Interviewer: The target is a plasmid stabilization system protein from Bacteroidota: MYNSEILPFAKKDISEAASWYNSKEKGLGNRFIQAVRNKVMLIRQNPKISSIRYDTVQTAVLDIFPFMIHYTVDDFKKIVIIVGVFHTSLDPGRWTKRK

The starting nanobody, numbered sequentially, is: QVQLVESGGGLVQAEGSLRLSCLVSGDVGSRAVMGWYRQAPGKQREFVARIFGDTIIEYADSVRGRFTISKDNSKKTLYLQMGSLQPEDTAVYYCRLIYLDDYWGQGTQVTVSS

The two are predicted to dock like this:
């Protein structure tokens, strides 16, 4: 099982989404954070679960929220690096470059 | 643009049943958070039921065991099956969808007579 590292930008992505859900109804942000944690655990167990689309960056969709985890894999250190968490229906260009 | 249209409200006798529908138009994935809320006259809008994606369901205590939320992704429709209706269930029922933004329907009136 790989270790995980969540980069500062990805922590901000998670915090902002959780805050937005909490602003809609108490407890929704906690549900979102739990969904992120669950998917990160699956990625740690099987880092090759998704297709590589942008060289070393891979993506995995959350189970019950319309968000996608962007991550890279360091096979030497056995670490998965969470680089971003974005809504799945946003312009795909935002995932890889400016539109 | 996402739009929500409720239907199926009306007048029903106590202990009766009613099924509400909410048709979702627009580009929305199956992983949206969807739910039903209600507002009785002079009261604040309150939570009734919601579904996260296709799997996790929550109910308000006042309706647990009597109401069932479900959805049909092929018809883009959210349902609320209401059974054992009582006069205190009288309210305008609203469909809600949380996706890119927070969307509300216009509501459908449910009136339960004794």
């Amino acid at each position: 099982m790989y270790n995980s590292e969540i980069l500062p930008f990805a922590k901000k992505d998670i915090s902002e989404a959780a805050s937005w859900y909490n602003s809609k109804e108490k407890g929704l942000g906690n549900r979102f954070i739990q969904a992120v944690r669950n998917k990160v655990m699956l990625i740690r167990q099987n880092p090759k679960i998704s297709s590589i689309r942008y060289d070393t960056v891979q993506t995995a969709v959350l189970d019950i929220f319309p968000f996608m985890i962007h991550y890279t894999v360091d096979d030497f250190k056995k670490i998965v690096i969470i680089v971003g968490v974005f809504h799945t229906s946003l312009d795909p260009g935002r995932w890889t470059k400016r539109k | 643009q996402v739009q929500l249209v409720e239907s199926g409200g009306g007048l029903v006798q106590a202990e009766g049943s009613l099924r509400l529908s909410c048709l979702v138009s627009g580009d929305v994935g199956s992983r949206a958070v969807m739910g039903w809320y209600r507002q009785a006259p002079g009261k604040q809008r309150e939570f009734v039921a919601r579904i996260f994606g296709d799997t996790i369901i929550e109910y308000a205590d006042s309706v647990r065991g009597r109401f069932t939320i479900s959805k049909d992704n092929s018809k883009k429709t959210l349902y609320l099956q209401m059974g054992s209706l009582q006069p205190e269930d009288t309210a305008v029922y609203y469909c809600r969808l949380i996706y890119l933004d927070d969307y509300w329907g216009q509501g459908t009136q449910v009136t339960v007579s004794s």

Designer: Every structure and outcome here is a prediction from a modelled interface, not a measurement.

Interviewer: The first variant puts methionine in place of both binder Ile56 and Tyr99. What happens?

Designer: Ile56 rests against target Ile64, and Tyr99 against target Pro66, His87 and Ser89. The variant comes out behind the starting design in the prediction. It has no reliable pose, so I can only infer that flexible methionine stands in poorly for one or both of these more rigid side chains.

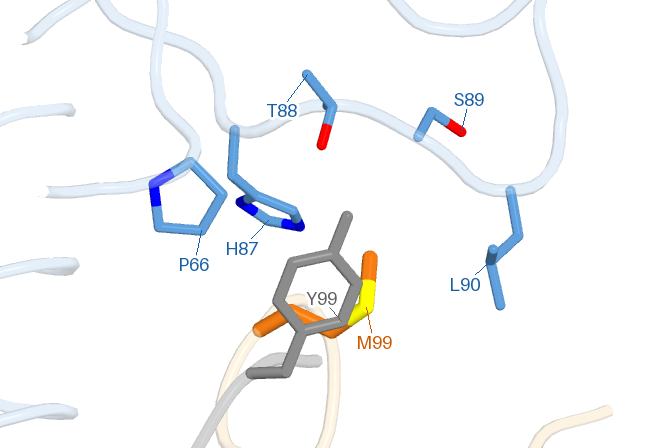
Methionine in place of binder Tyr99, old side chain gray and new orange, with target Pro66, His87, Thr88, Ser89 and Leu90 in blue. Only one of the repeated predictions is pictured each time, with dashes for its possible hydrogen bonds; the text follows the consensus of the predictions, so the two can differ.

Interviewer: What about valine in place of binder Ile98 and alanine in place of Tyr99?

Designer: Both sit in CDR3, where Ile98 nestles against target Trp20, Tyr21 and Lys24. This one falls far behind in the prediction. Its placement is uncertain, but shrinking neighbouring side chains probably leaves hydrophobic surface uncovered.

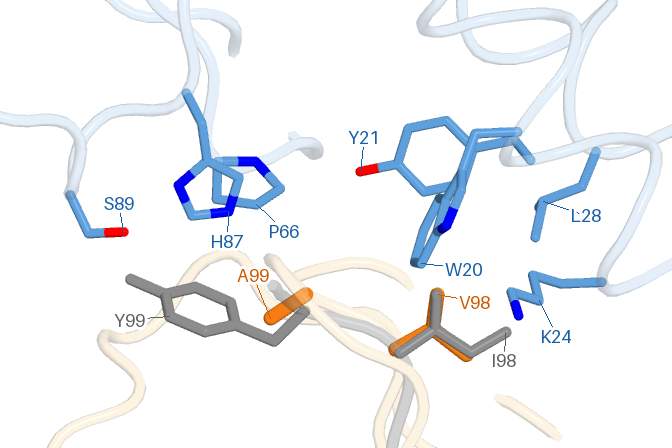
Valine and alanine in place of binder Ile98 and Tyr99, with target Trp20, Tyr21, Pro66 and His87.

Interviewer: And glutamine in place of binder Glu58, with aspartate in place of Tyr99?

Designer: Glu58, in CDR2, forms a salt bridge with target Arg31, while Tyr99 covers the target's Pro66 patch. The prediction leaves this variant far behind, without a dependable pose. Losing the charge pair could hurt, as could putting an acid where a ring lay.

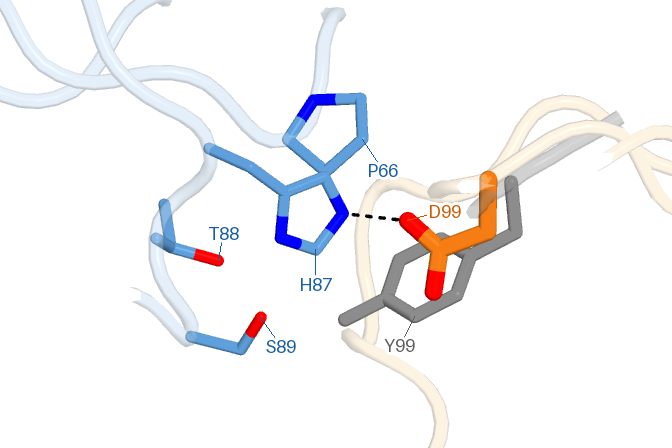
Aspartate in place of binder Tyr99, with target Pro66, His87, Thr88 and Ser89.

Interviewer: Phenylalanine in place of binder Arg31, and lysine in place of Arg96?

Designer: Binder Arg31, in CDR1, hydrogen-bonds to the backbone of target Leu62 and Asp63 and lies along Val61, Phe65 and Pro66. Binder Arg96, in CDR3, bonds to target Glu25 and the Lys24 backbone. The pair comes out behind. New contacts are unclear, though phenylalanine's ring cannot supply arginine's hydrogen bonds.

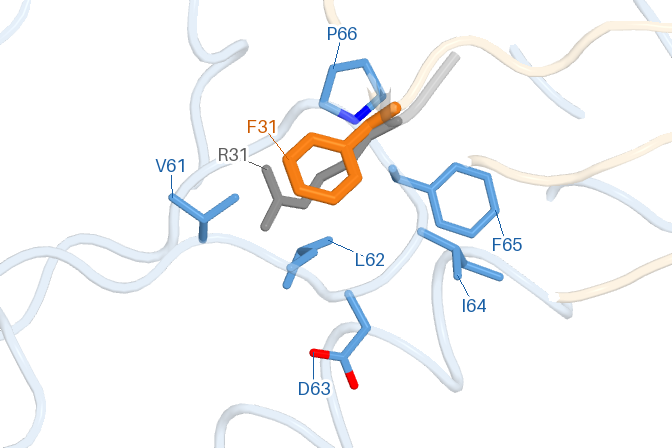
Phenylalanine in place of binder Arg31, with target Val61 through Pro66.

Interviewer: Suppose that same phenylalanine comes with isoleucine in place of binder Val28.

Designer: Val28 has no lasting contact with the target. This also lands behind in the prediction, with no settled pose. The shared loss of binder Arg31 is the likelier cause, although neither variant isolates it.

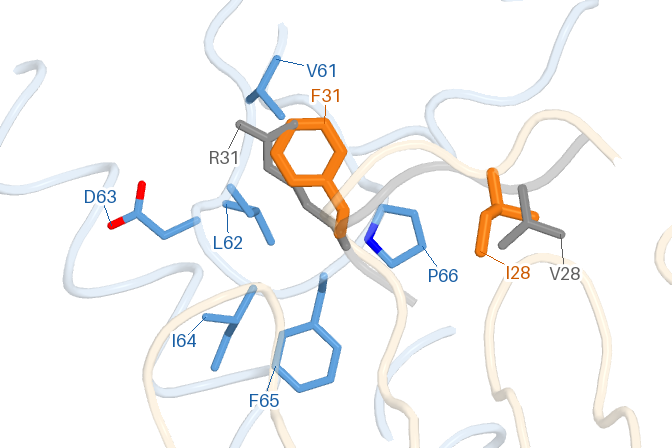
Phenylalanine and isoleucine in place of binder Arg31 and Val28, with target Val61 through Pro66.

Interviewer: How about leucine in place of binder Ile98 and arginine in place of Tyr99?

Designer: The old residues cover the target's Trp20 and Pro66 patches, respectively. The variant comes out behind. It cannot be placed reliably; altered branching or the added charge may disturb the loop's fit.

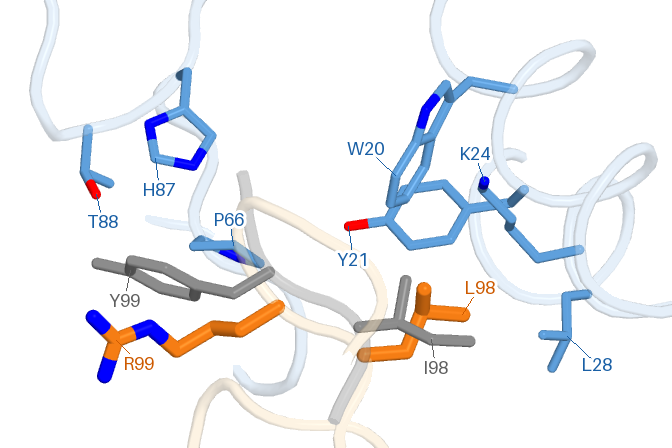
Leucine and arginine in place of binder Ile98 and Tyr99, with target Trp20, Tyr21, Pro66 and His87.

Interviewer: Glycine in place of binder Arg31, with valine in place of Tyr99?

Designer: Both original side chains meet target Pro66. The prediction puts this far behind. No trustworthy pose emerges, plausibly because so much packing surface disappears along with the arginine's hydrogen bonds.

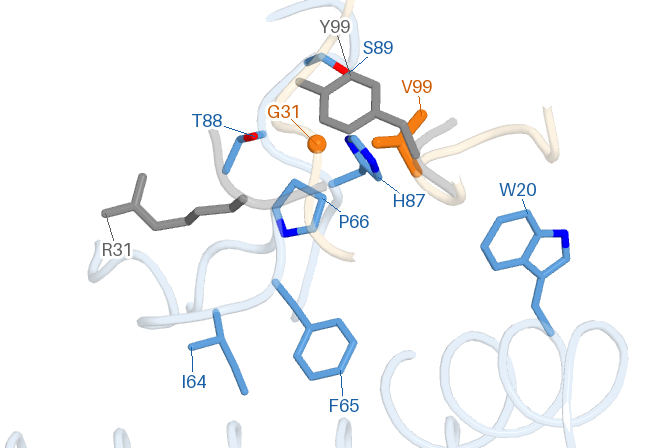
Glycine and valine in place of binder Arg31 and Tyr99, overlaid on the earlier pose, with target Phe65, Pro66 and His87.

Interviewer: What of valine in place of binder Thr55 and aspartate in place of Ile98?

Designer: Thr55 only grazes target Ile64, whereas Ile98 sits against target Trp20 and Tyr21. This variant ends up far behind. Its contacts are unresolved, but burying a carboxylate against aromatic rings would probably be costly.

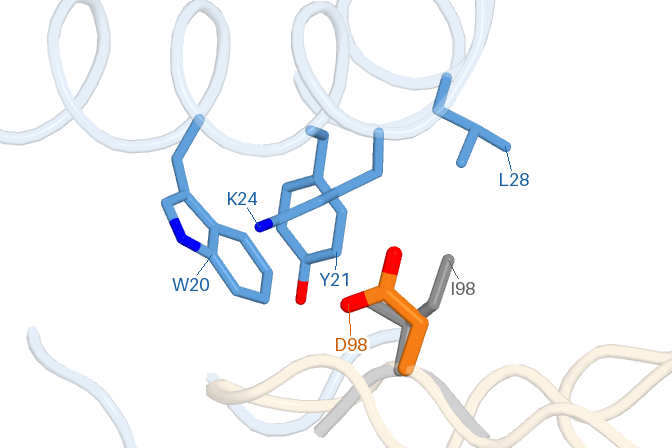
Aspartate in place of binder Ile98, overlaid on the earlier pose, with target Trp20, Tyr21, Lys24 and Leu28.

Interviewer: Leucine in place of binder Val33, and tryptophan in place of Leu100?

Designer: Val33 touches target Phe65, and Leu100 touches target His87. The result is behind in the prediction, so the starting design remains the running best. With no clear pose, crowding by either larger side chain is only a guess.

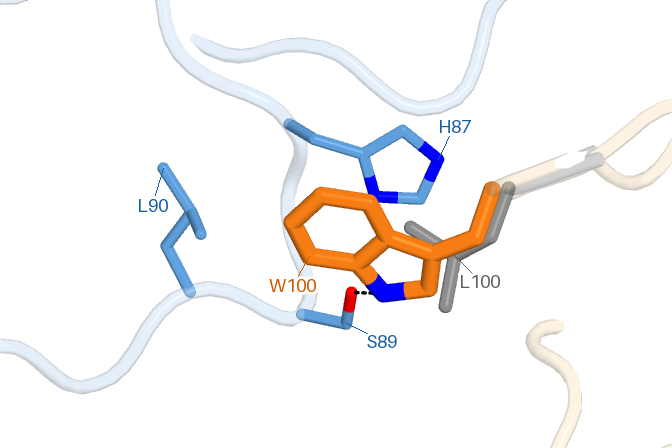
Tryptophan in place of binder Leu100, with target His87, Ser89 and Leu90.

Interviewer: Take phenylalanine in place of binder Val33, glutamate in place of Ile56 and asparagine in place of Tyr99.

Designer: Those residues contact target Phe65, Ile64 and the Pro66 patch, respectively. This variant comes out ahead in the prediction and becomes the running best. Binder Phe33 lies against target Glu25 and Leu28, Glu56 forms a salt bridge with target Arg31, and Asn99 makes a backbone hydrogen bond to target Tyr21. Binder Leu100 gains target Phe67, while binder Tyr37 and Ile98 lose packing on target Glu25 and Lys24, respectively. The new contacts seem to outweigh the losses, including the tyrosine ring, but no single replacement can take the credit.

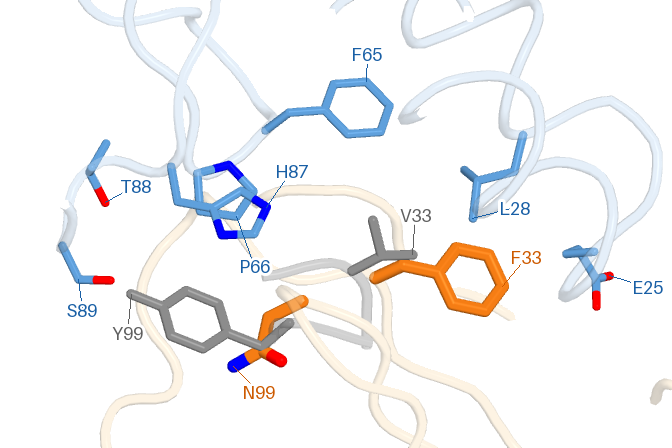
Asparagine and phenylalanine in place of binder Tyr99 and Val33, with target Glu25, Leu28, Phe65, Pro66 and His87.

Interviewer: From there, isoleucine in place of binder Phe33 and lysine in place of Arg96?

Designer: Both old side chains engage target Glu25. The variant drops far behind in the prediction. Lys96 keeps the arginine's polar contacts, but Ile33 meets target Tyr21 and Phe65 instead. Binder Asn99 loses its bond to target Tyr21, and Leu100 leaves target Phe67. That rearrangement may be the cost, despite gains elsewhere.

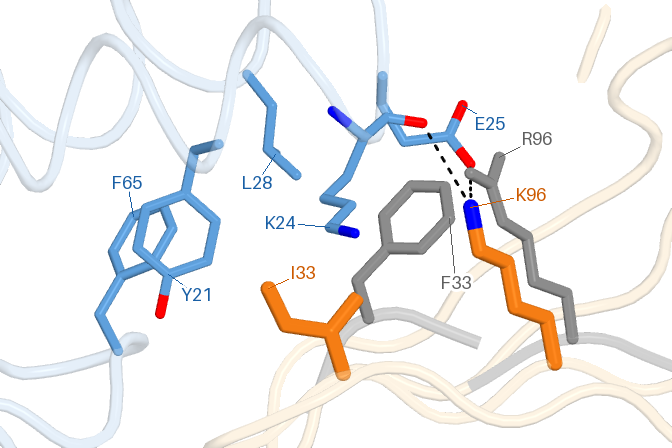
Isoleucine and lysine in place of binder Phe33 and Arg96, with target Tyr21, Lys24, Glu25, Leu28 and Phe65.

Interviewer: What about arginine in place of both binder Ser30 and Met34?

Designer: Neither CDR1 residue touches the target consistently. The prediction puts this variant ahead, and both replacements carry forward. Arg30 hydrogen-bonds to the backbone of target Leu62 and Asp63 and stretches along Asp63 through Pro66. Binder Arg31 withdraws from that loop, binder Ala32 meets target Phe65, and Arg34 finds no steady partner. Arginine suits exposed backbone carbonyls, and perhaps reaches these better from position 30.

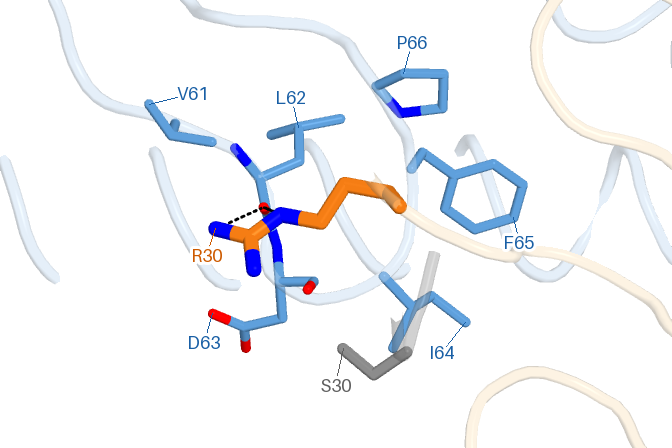
Arginine in place of binder Ser30, the old binder overlaid on the new pose, with target Val61 through Pro66.

Interviewer: And threonine in place of both binder Arg50 and Gly53?

Designer: In CDR2, Arg50 forms a salt bridge with target Glu25, and Gly53 brushes target Ile64. This comes out far behind. The pose is uncertain, but threonine cannot preserve the charge pair and may be cramped where glycine was.

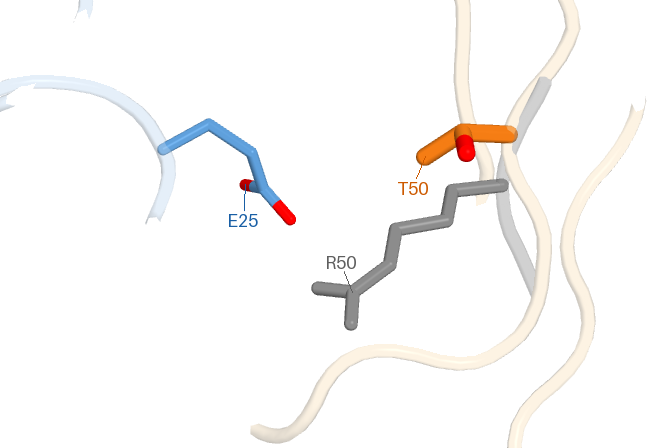
Threonine in place of binder Arg50, with target Glu25.

Interviewer: Threonine in place of binder Phe52, with phenylalanine in place of Leu100?

Designer: Phe52 covers target Glu25, Leu28 and Arg31; Leu100 fits against target Pro66, Phe67 and His87. The variant trails far behind in the prediction and lacks a convincing pose. It may open a gap at one site, overfill the other, or both.

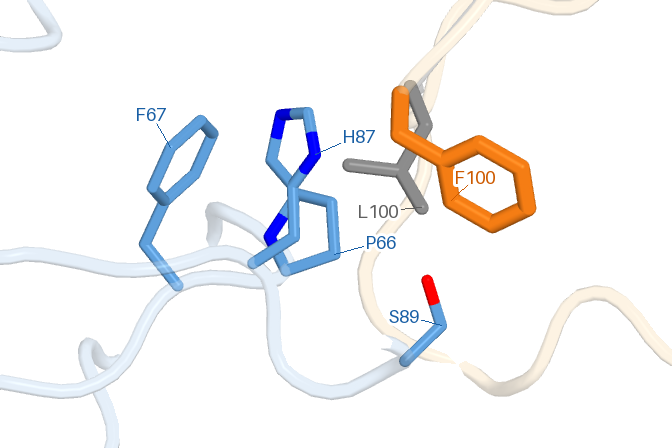
Phenylalanine in place of binder Leu100, with target Pro66, Phe67, His87 and Ser89.

Interviewer: How does phenylalanine in place of binder Arg31 fare alongside glutamate in place of Asp101?

Designer: Binder Arg31 now only skims target Ile64, as Asp101 does target Trp20. This pair comes out ahead and joins the running best. Both new residues touch just as lightly, and binder Arg30 loses packing on target Asp63, so the contacts don't explain the gain. Phenylalanine is probably tolerated now because Arg30 has taken over the backbone bonds.

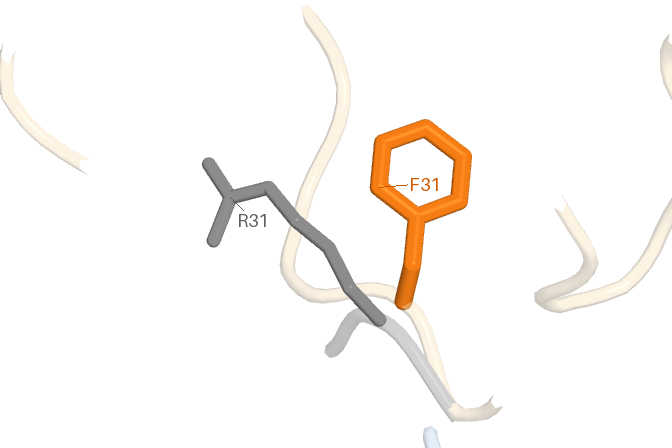
Phenylalanine in place of binder Arg31, with no target residue near enough to draw.

Interviewer: Methionine in place of binder Phe31, and arginine in place of Gly53?

Designer: Each makes only glancing contact with target Ile64. In the prediction, the variant is far behind. Met31 stays peripheral, Arg53 presses against Ile64, and binder Phe52 loses target Glu25. Both variants that replace Gly53 fare badly, suggesting that CDR2 needs its small size or flexibility.

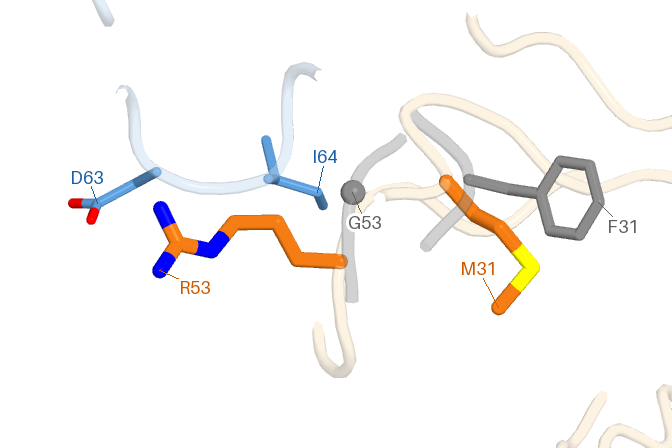
Arginine and methionine in place of binder Gly53 and Phe31, with target Asp63 and Ile64.

Interviewer: Leucine in place of binder Gly29, with lysine in place of Arg50?

Designer: Gly29 has no regular target partner, and Arg50 pairs with target Glu25. The variant moves ahead in the prediction, becoming the running best. Lys50 keeps the salt bridge and Leu29 stays off the interface, while binder Arg30 gains packing on target Pro66, and Ile98 on target Lys24. The benefit may be an indirect settling of the loops.

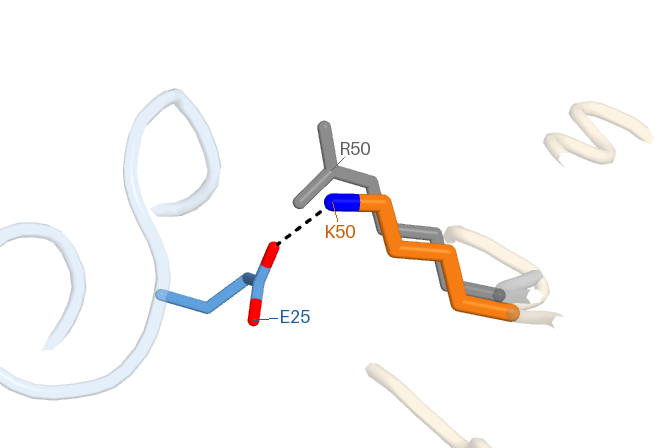
Lysine in place of binder Arg50, with target Glu25.

Interviewer: What about serine in place of binder Arg30 and isoleucine in place of Phe52?

Designer: Arg30 holds the target loop from Leu62 to Pro66, and Phe52 spans target Glu25, Leu28 and Arg31. This one comes out behind. Ser30 lets go of the loop, and Ile52 scarcely reaches target Leu28 and Arg31, so both side chains are probably too short.

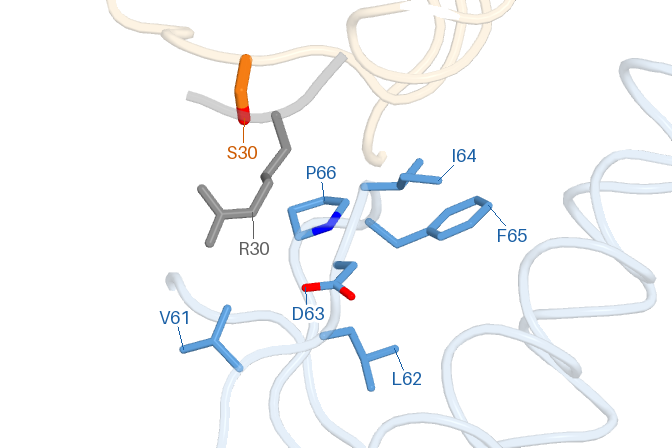
Serine in place of binder Arg30, with target Val61 through Pro66.

Interviewer: Which design is best overall?

Designer: The one carrying Leu29, Arg30, Phe31, Phe33, Arg34, Lys50, Glu56, Asn99 and Glu101. It comes out far ahead of the start in the prediction, with a confidently modelled interface: QVQLVESGGGLVQAEGSLRLSCLVSGDVLRFAFRGWYRQAPGKQREFVAKIFGDTEIEYADSVRGRFTISKDNSKKTLYLQMGSLQPEDTAVYYCRLINLEDYWGQGTQVTVSS

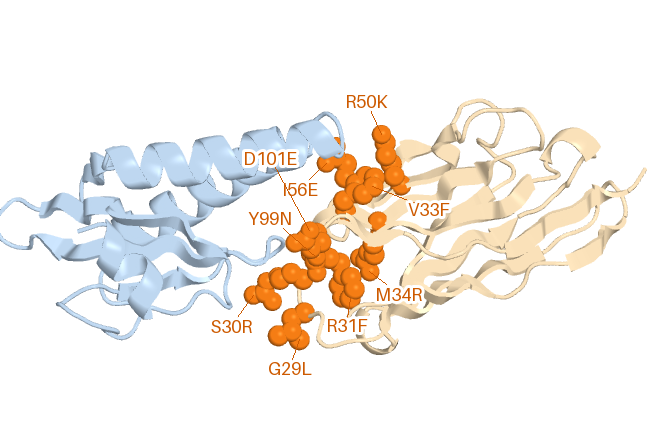
The final complex, target pale blue and binder pale orange, with side chains that differ from the start as orange spheres.

Interviewer: So what does this target want from a binder?

Designer: The predictions favor polar anchors with close packing around them. Binder Arg30 bonds to the backbone of target Leu62 and Asp63. Target Glu25 takes positive partners, binder Lys50 and Arg96, plus a hydrogen bond from binder Tyr37, while target Arg31 takes an acid, binder Glu56.

They also favor aromatic rings at binder positions 33 and 52, over target Glu25 and Leu28, and medium-sized aliphatic side chains in CDR3: Ile98 against target Trp20 and Tyr21, and Leu100 against target Pro66, Phe67 and His87. Asparagine serves at binder position 99, at least alongside Phe33 and Glu56.

Because the replacements come in groups, the cautions are inferences. On the binder, the predictions argue against charge or lost bulk at 98, large rings at 100, anything bigger than glycine at 53, losing the rings at 33 and 52 or the positive charge at 50, and leaving the target's Leu62 loop without an arginine.